# Shaping a nanobody against a lamprey galectin

The target is a galectin from lampreys (Petromyzontidae), one of a family of β-galactoside-binding proteins. The site spans several β-strands and adjoining loops, with a mix of charged, polar and hydrophobic side chains.

Target sequence: MGSLEVPYELPVADGVNFGWCLTVRGAILDNPTGFTLNLRTADGNIALHLNPRFQDGDAGRVVVLNSLLGDSWGSEERPGEFPFAAGEPFEVRLRCCEDVFRVEVNDVIPLCDFRHRAEASSITSVHISGDVSLSAVETS

Starting nanobody: QVQLQESGGGLVQPGGSLRLSCAASGDISRFEESGWYRQSPGKQRELVATIFSSGDTVHVYSVKGRFTISRENAKNAWYLQMNSLKPEDTGVYYCHALILREGSSWGQGTQVTVSS

Residues are numbered sequentially along each chain, without an antibody numbering scheme. Every structure and binding change here is computed from modelled interfaces, and none is measured. Each variant is compared with the incumbent, the best design so far.

## 1. Gly103Lys

This CDR3 swap is predicted to strengthen binding greatly. The starting nanobody has no reliable placement on the target, whereas the variant docks with Lys103 against target Asp71 and hydrogen-bonded to Ser72. A long, positive side chain plausibly suits this acidic loop. The variant becomes the incumbent.

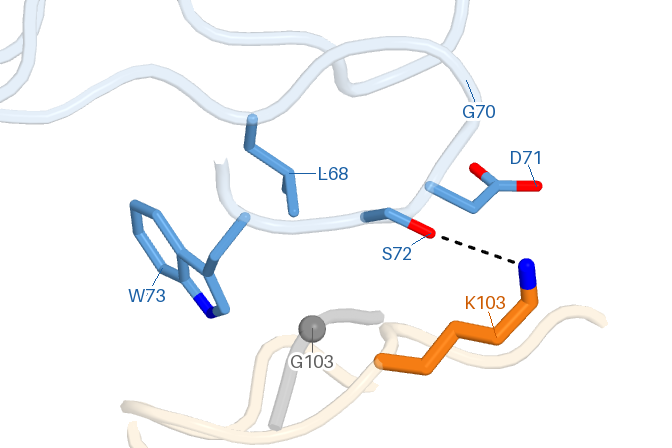
Gly103Lys near target Asp71 and Ser72, with the old residue gray, the new one orange and the target blue. The close-ups each come from a single predicted structure, whose polar contacts are dashed; the text goes by what most predictions agree on, which may be fewer bonds.

## 2. Asp56Met

With this CDR2 swap, the modelled interaction gets much weaker. Asp56 rests on target Pro7, but the methionine variant cannot be placed reliably. The position may need a polar tip. Asp56 stays.

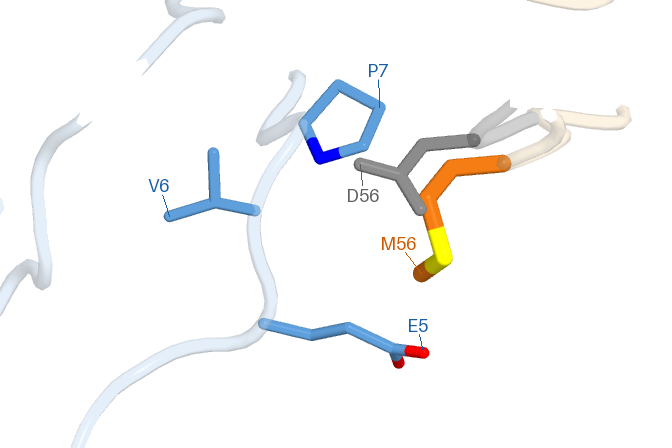
Asp56Met beside target Glu5, Val6 and Pro7.

## 3. Glu32Ser

Shortening this CDR1 residue is predicted to be strongly deleterious, and the swap is dropped. Glu32 only grazes target Thr36, so its contacts do not explain why the variant loses a dependable pose.

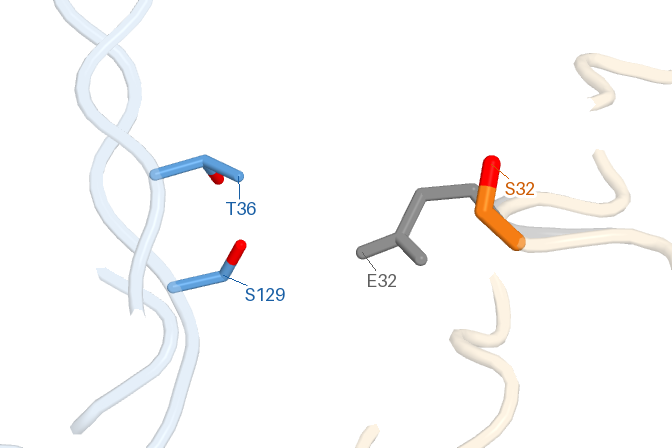
Glu32Ser near target Thr36 and Ser129.

## 4. Asp56Gln

Predicted binding is improved by this CDR2 swap. Gln56 keeps the packing on target Pro7 and adds a hydrogen bond to the Val6 backbone, while framework Gln44 and Arg45 gain contacts with target Asp43. An amide can donate hydrogen bonds, unlike aspartate or methionine, which may be its advantage. Gln56 is carried forward.

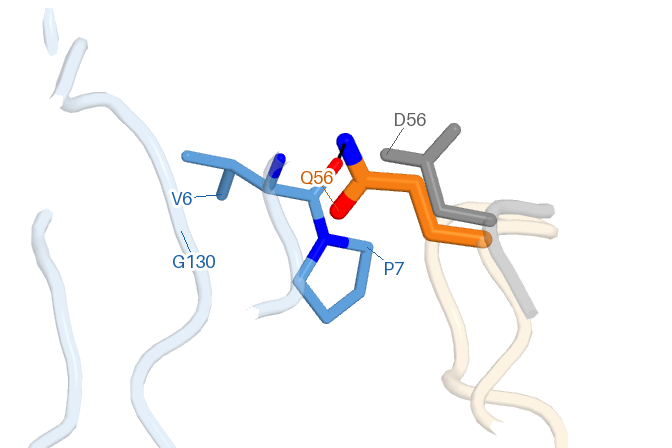
Asp56Gln with target Val6, Pro7 and Gly130.

## 5. Phe52Tyr and Ser104Ala

Together, these swaps are predicted to be beneficial, and both are kept. In CDR2, Tyr52 lies against target Pro7 and Ser129, as phenylalanine did. In CDR3, Ala104 retains the backbone-to-backbone hydrogen bond with target Asp71 but replaces serine's side-chain bond with packing. Framework Trp106 loses contact with target Gly44. The contacts offer no clear reason for the gain, and neither swap can be credited alone.

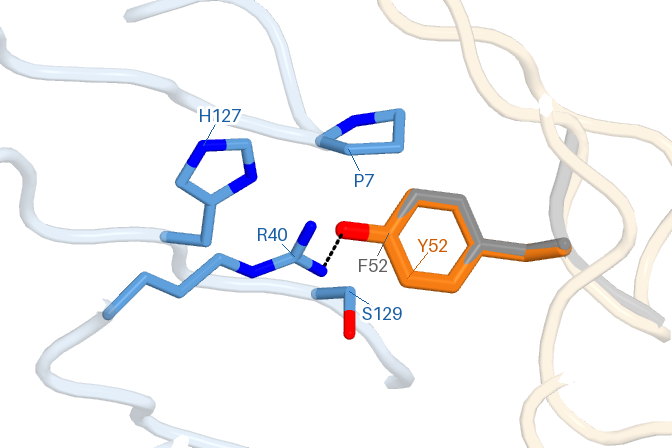
Phe52Tyr among target Pro7, Arg40, His127 and Ser129.

## 6. Val58Leu

The modelled interaction gets stronger with this CDR2 swap. Valine touches target Pro7 and Glu9, while leucine touches Pro7 and His127. Its longer reach probably fills the surface beside the proline better. Leu58 joins the incumbent.

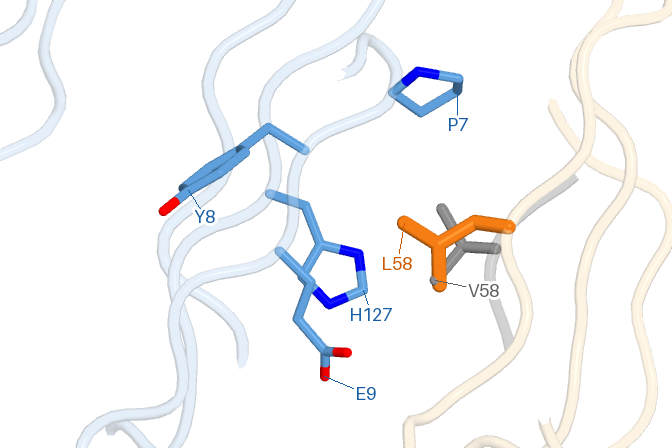
Val58Leu near target Pro7, Glu9 and His127.

## 7. Arg101Tyr

This CDR3 swap leaves predicted binding essentially unchanged. Arg101 forms a salt bridge with the target's Asp56 but sits near the like charges of Arg53 and Arg78. Tyrosine instead hydrogen-bonds to target Arg53 and Glu76, and binder Leu58 regains contact with Glu9. Relieving repulsion may roughly offset losing the bridge. The incumbent keeps arginine.

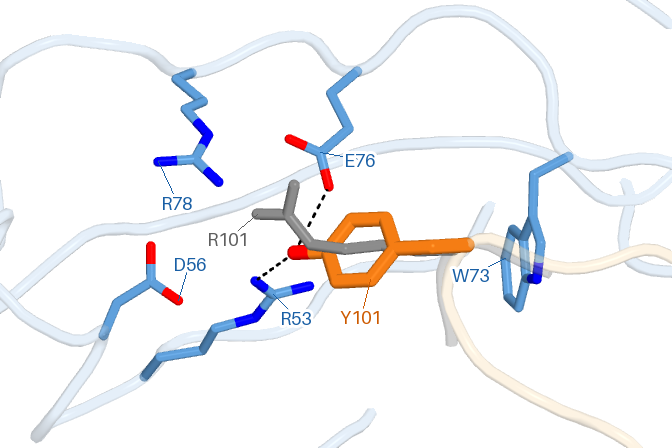
Arg101Tyr among target Arg53, Asp56, Glu76 and Arg78.

## 8. Ser54Asn, Leu98Ile, Leu100Pro and Arg101Tyr

This combination is predicted to strengthen binding, and all four swaps are carried forward. In CDR2, Asn54 brushes target Gly130 and Asp131, where serine made no lasting contact. In CDR3, Ile98 keeps leucine's packing on target Leu68 and Trp73 but loses Ile46. Pro100 touches Trp73 more lightly than leucine did, and Tyr101 trades arginine's charge interactions for a hydrogen bond to Arg53.

Binder His96 also settles on target Gly44, while Gln44 loses contact with Ala42 and Arg45 loses its backbone bonds to Asp43. Arg101Tyr was neutral alone, so the other swaps probably contribute, perhaps through loop shape.

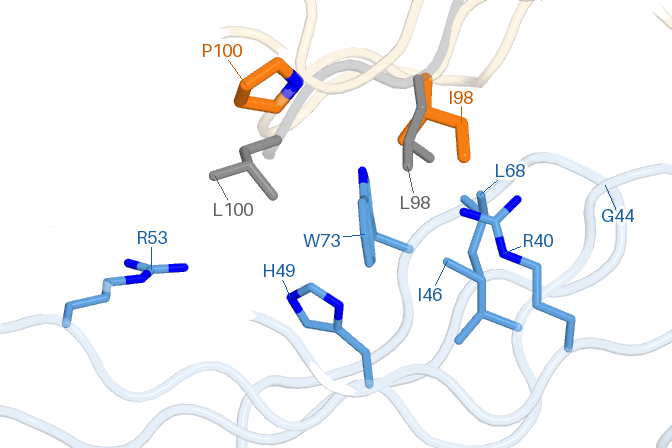
Leu98Ile and Leu100Pro near target Ile46, Leu68 and Trp73.

## 9. Glu32Leu, Pro100Glu, Tyr101Gly and Ala104Ser

The set is predicted to be neutral. Leu32 packs on target Trp73, replacing glutamate's faint contact with Thr36. Glu100 exchanges proline's light touch on Trp73 for a salt bridge to Arg53, but lies near the negative Glu76. Gly101 gives up the Arg53 bond and just reaches Trp73. Ser104 adds hydrogen bonds to target Asp71, and binder Glu102 gains a backbone bond to Trp73. Gains and losses may cancel, and none of these swaps is kept.

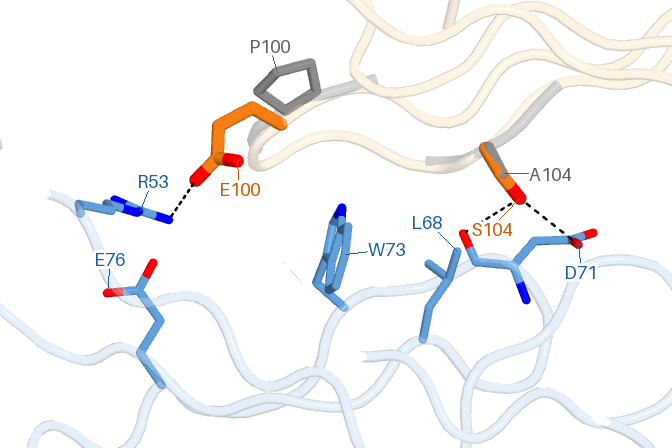
Ala104Ser and Pro100Glu with target Arg53, Asp71, Trp73 and Glu76.

## 10. Thr57Leu and Ala104Glu

Predicted binding is sharply reduced, and the pair is discarded. In the incumbent, Thr57 skims target Pro7 and Ala104 sits against Asp71, whereas the variant has no trustworthy pose. Glutamate would bring bulk and negative charge beside that aspartate, making it the likelier cause, although the swaps are not tested separately.

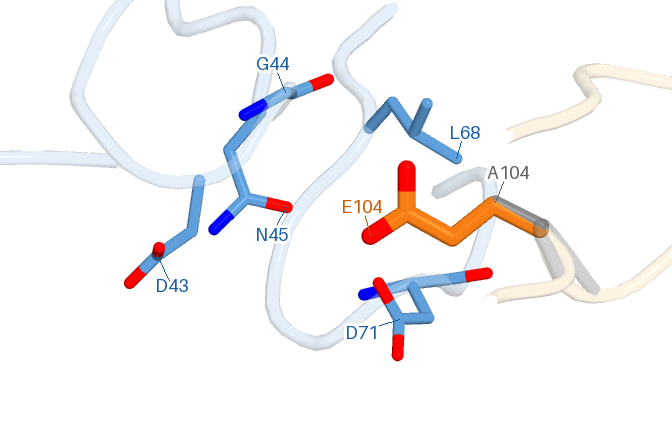
Ala104Glu laid onto the incumbent's pose, near target Asp43, Leu68 and Asp71.

## 11. Thr57Ile

The modelled interaction stays about the same with this CDR2 swap. Like threonine, isoleucine makes only glancing contact with target Pro7. Elsewhere, binder Gln44, Arg45 and Ala104 pick up contacts with target Ala42, Asp43 and Leu68, respectively, without evident benefit. Thr57 remains.

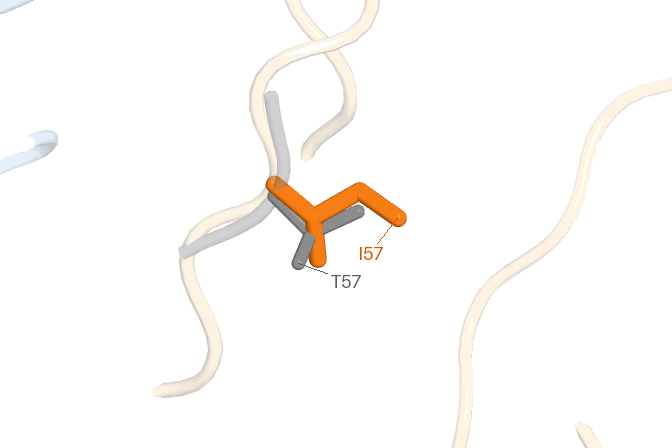
Thr57Ile, with no target residue close enough to draw.

## 12. Tyr101Arg

Restoring arginine is predicted to be neutral. The hydrogen bond to target Arg53 gives way to a slight contact with Trp73, suggesting that this bond adds little. The incumbent retains Tyr101.

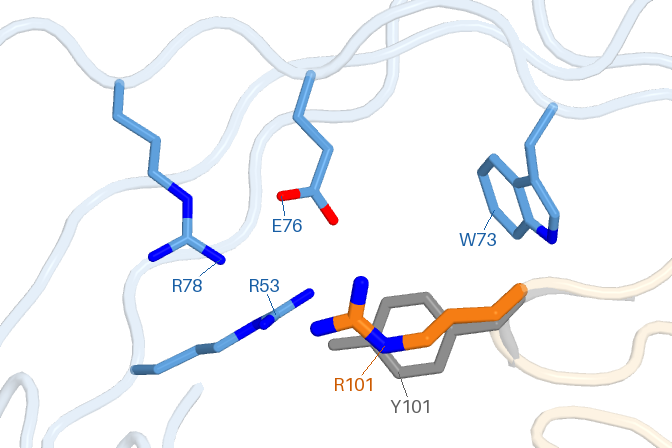
Tyr101Arg near target Arg53, Trp73 and Glu76.

## 13. Thr57Ser

Predicted binding is effectively unchanged, so threonine stays. Serine also just grazes target Pro7. With smaller and more hydrophobic replacements both tolerated, position 57 appears peripheral.

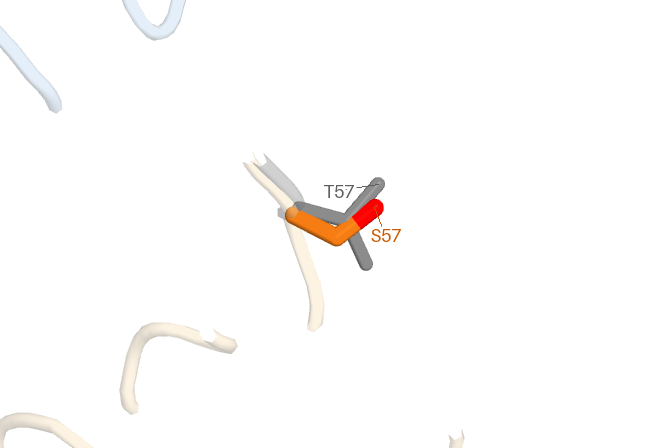
Thr57Ser, with no target residue near enough to show.

## 14. Lys103Arg

This CDR3 swap is predicted to leave binding much as it is. Lys103 now only brushes target Gly70, Asp71 and Ser72. Arginine packs on Asp71 and hydrogen-bonds to Ser72 and the Gly70 backbone. Since these additions bring no clear gain, the shared length or charge may matter more than specific bonds. Lysine is retained.

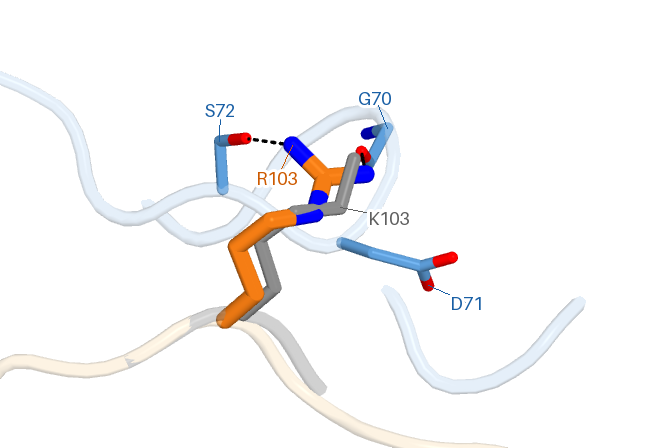
Lys103Arg beside target Gly70, Asp71 and Ser72.

## 15. Gln56Ile and Leu58Asn

These CDR2 swaps are predicted to weaken binding severely and are not kept. In the incumbent, Gln56 packs on target Pro7 and Gly130 and bonds to the Gly130 backbone, while Leu58 covers Pro7 and Glu9. The variant has no reliable placement. Losing the amide, the hydrophobic packing or both could be responsible.

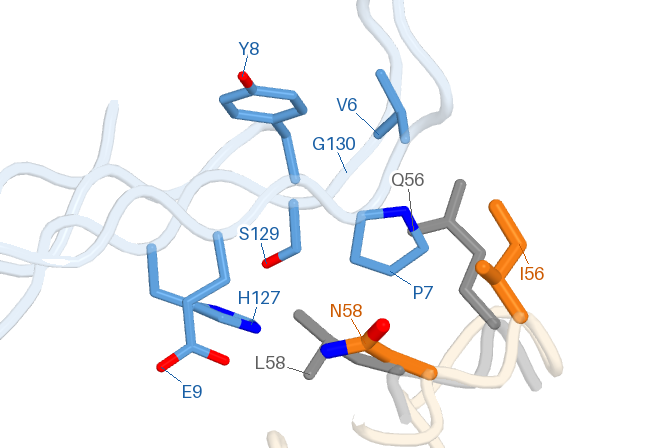
Gln56Ile and Leu58Asn around target Pro7, Glu9 and Gly130.

## What the predictions favor

The best design is variant 8, with a confidently modelled interface and far stronger predicted binding than the start. It carries Phe52Tyr, Ser54Asn, Asp56Gln, Val58Leu, Leu98Ile, Leu100Pro, Arg101Tyr, Gly103Lys and Ser104Ala.

Final nanobody: QVQLQESGGGLVQPGGSLRLSCAASGDISRFEESGWYRQSPGKQRELVATIYSNGQTLHVYSVKGRFTISRENAKNAWYLQMNSLKPEDTGVYYCHAIIPYEKASWGQGTQVTVSS

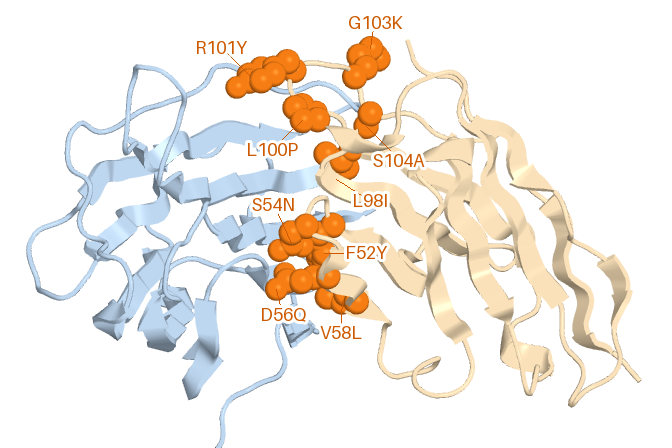
The final complex, with the target pale blue, the nanobody pale orange and side chains that differ from the start as orange spheres.

Around target Pro7, the predictions favor a CDR2 with an aromatic ring at 52, glutamine at 56 to bond with the target backbone, and leucine at 58. Along the target's Leu68 to Trp73 stretch, they favor a CDR3 with an aliphatic residue at 98, lysine or arginine at 103, and a small residue at 104. The backbones of binder residues 99 and 104 bond to Trp73 and Asp71, respectively.

Unchanged binder residues complete the modelled interface, though no swap tests them. Glu33, Arg45 and Lys64 form salt bridges with target Arg40, Asp43 and Glu5, respectively. Tyr37 bonds to Arg40 and joins His96 on Gly44, while Trp106 contacts Asp43 and Asp71.

Binder positions 57 and 101 look permissive. The predictions disfavor serine at 32 and methionine at 56. Glutamate at 104, isoleucine at 56 and asparagine at 58 are also suspect, though each appears only alongside another swap.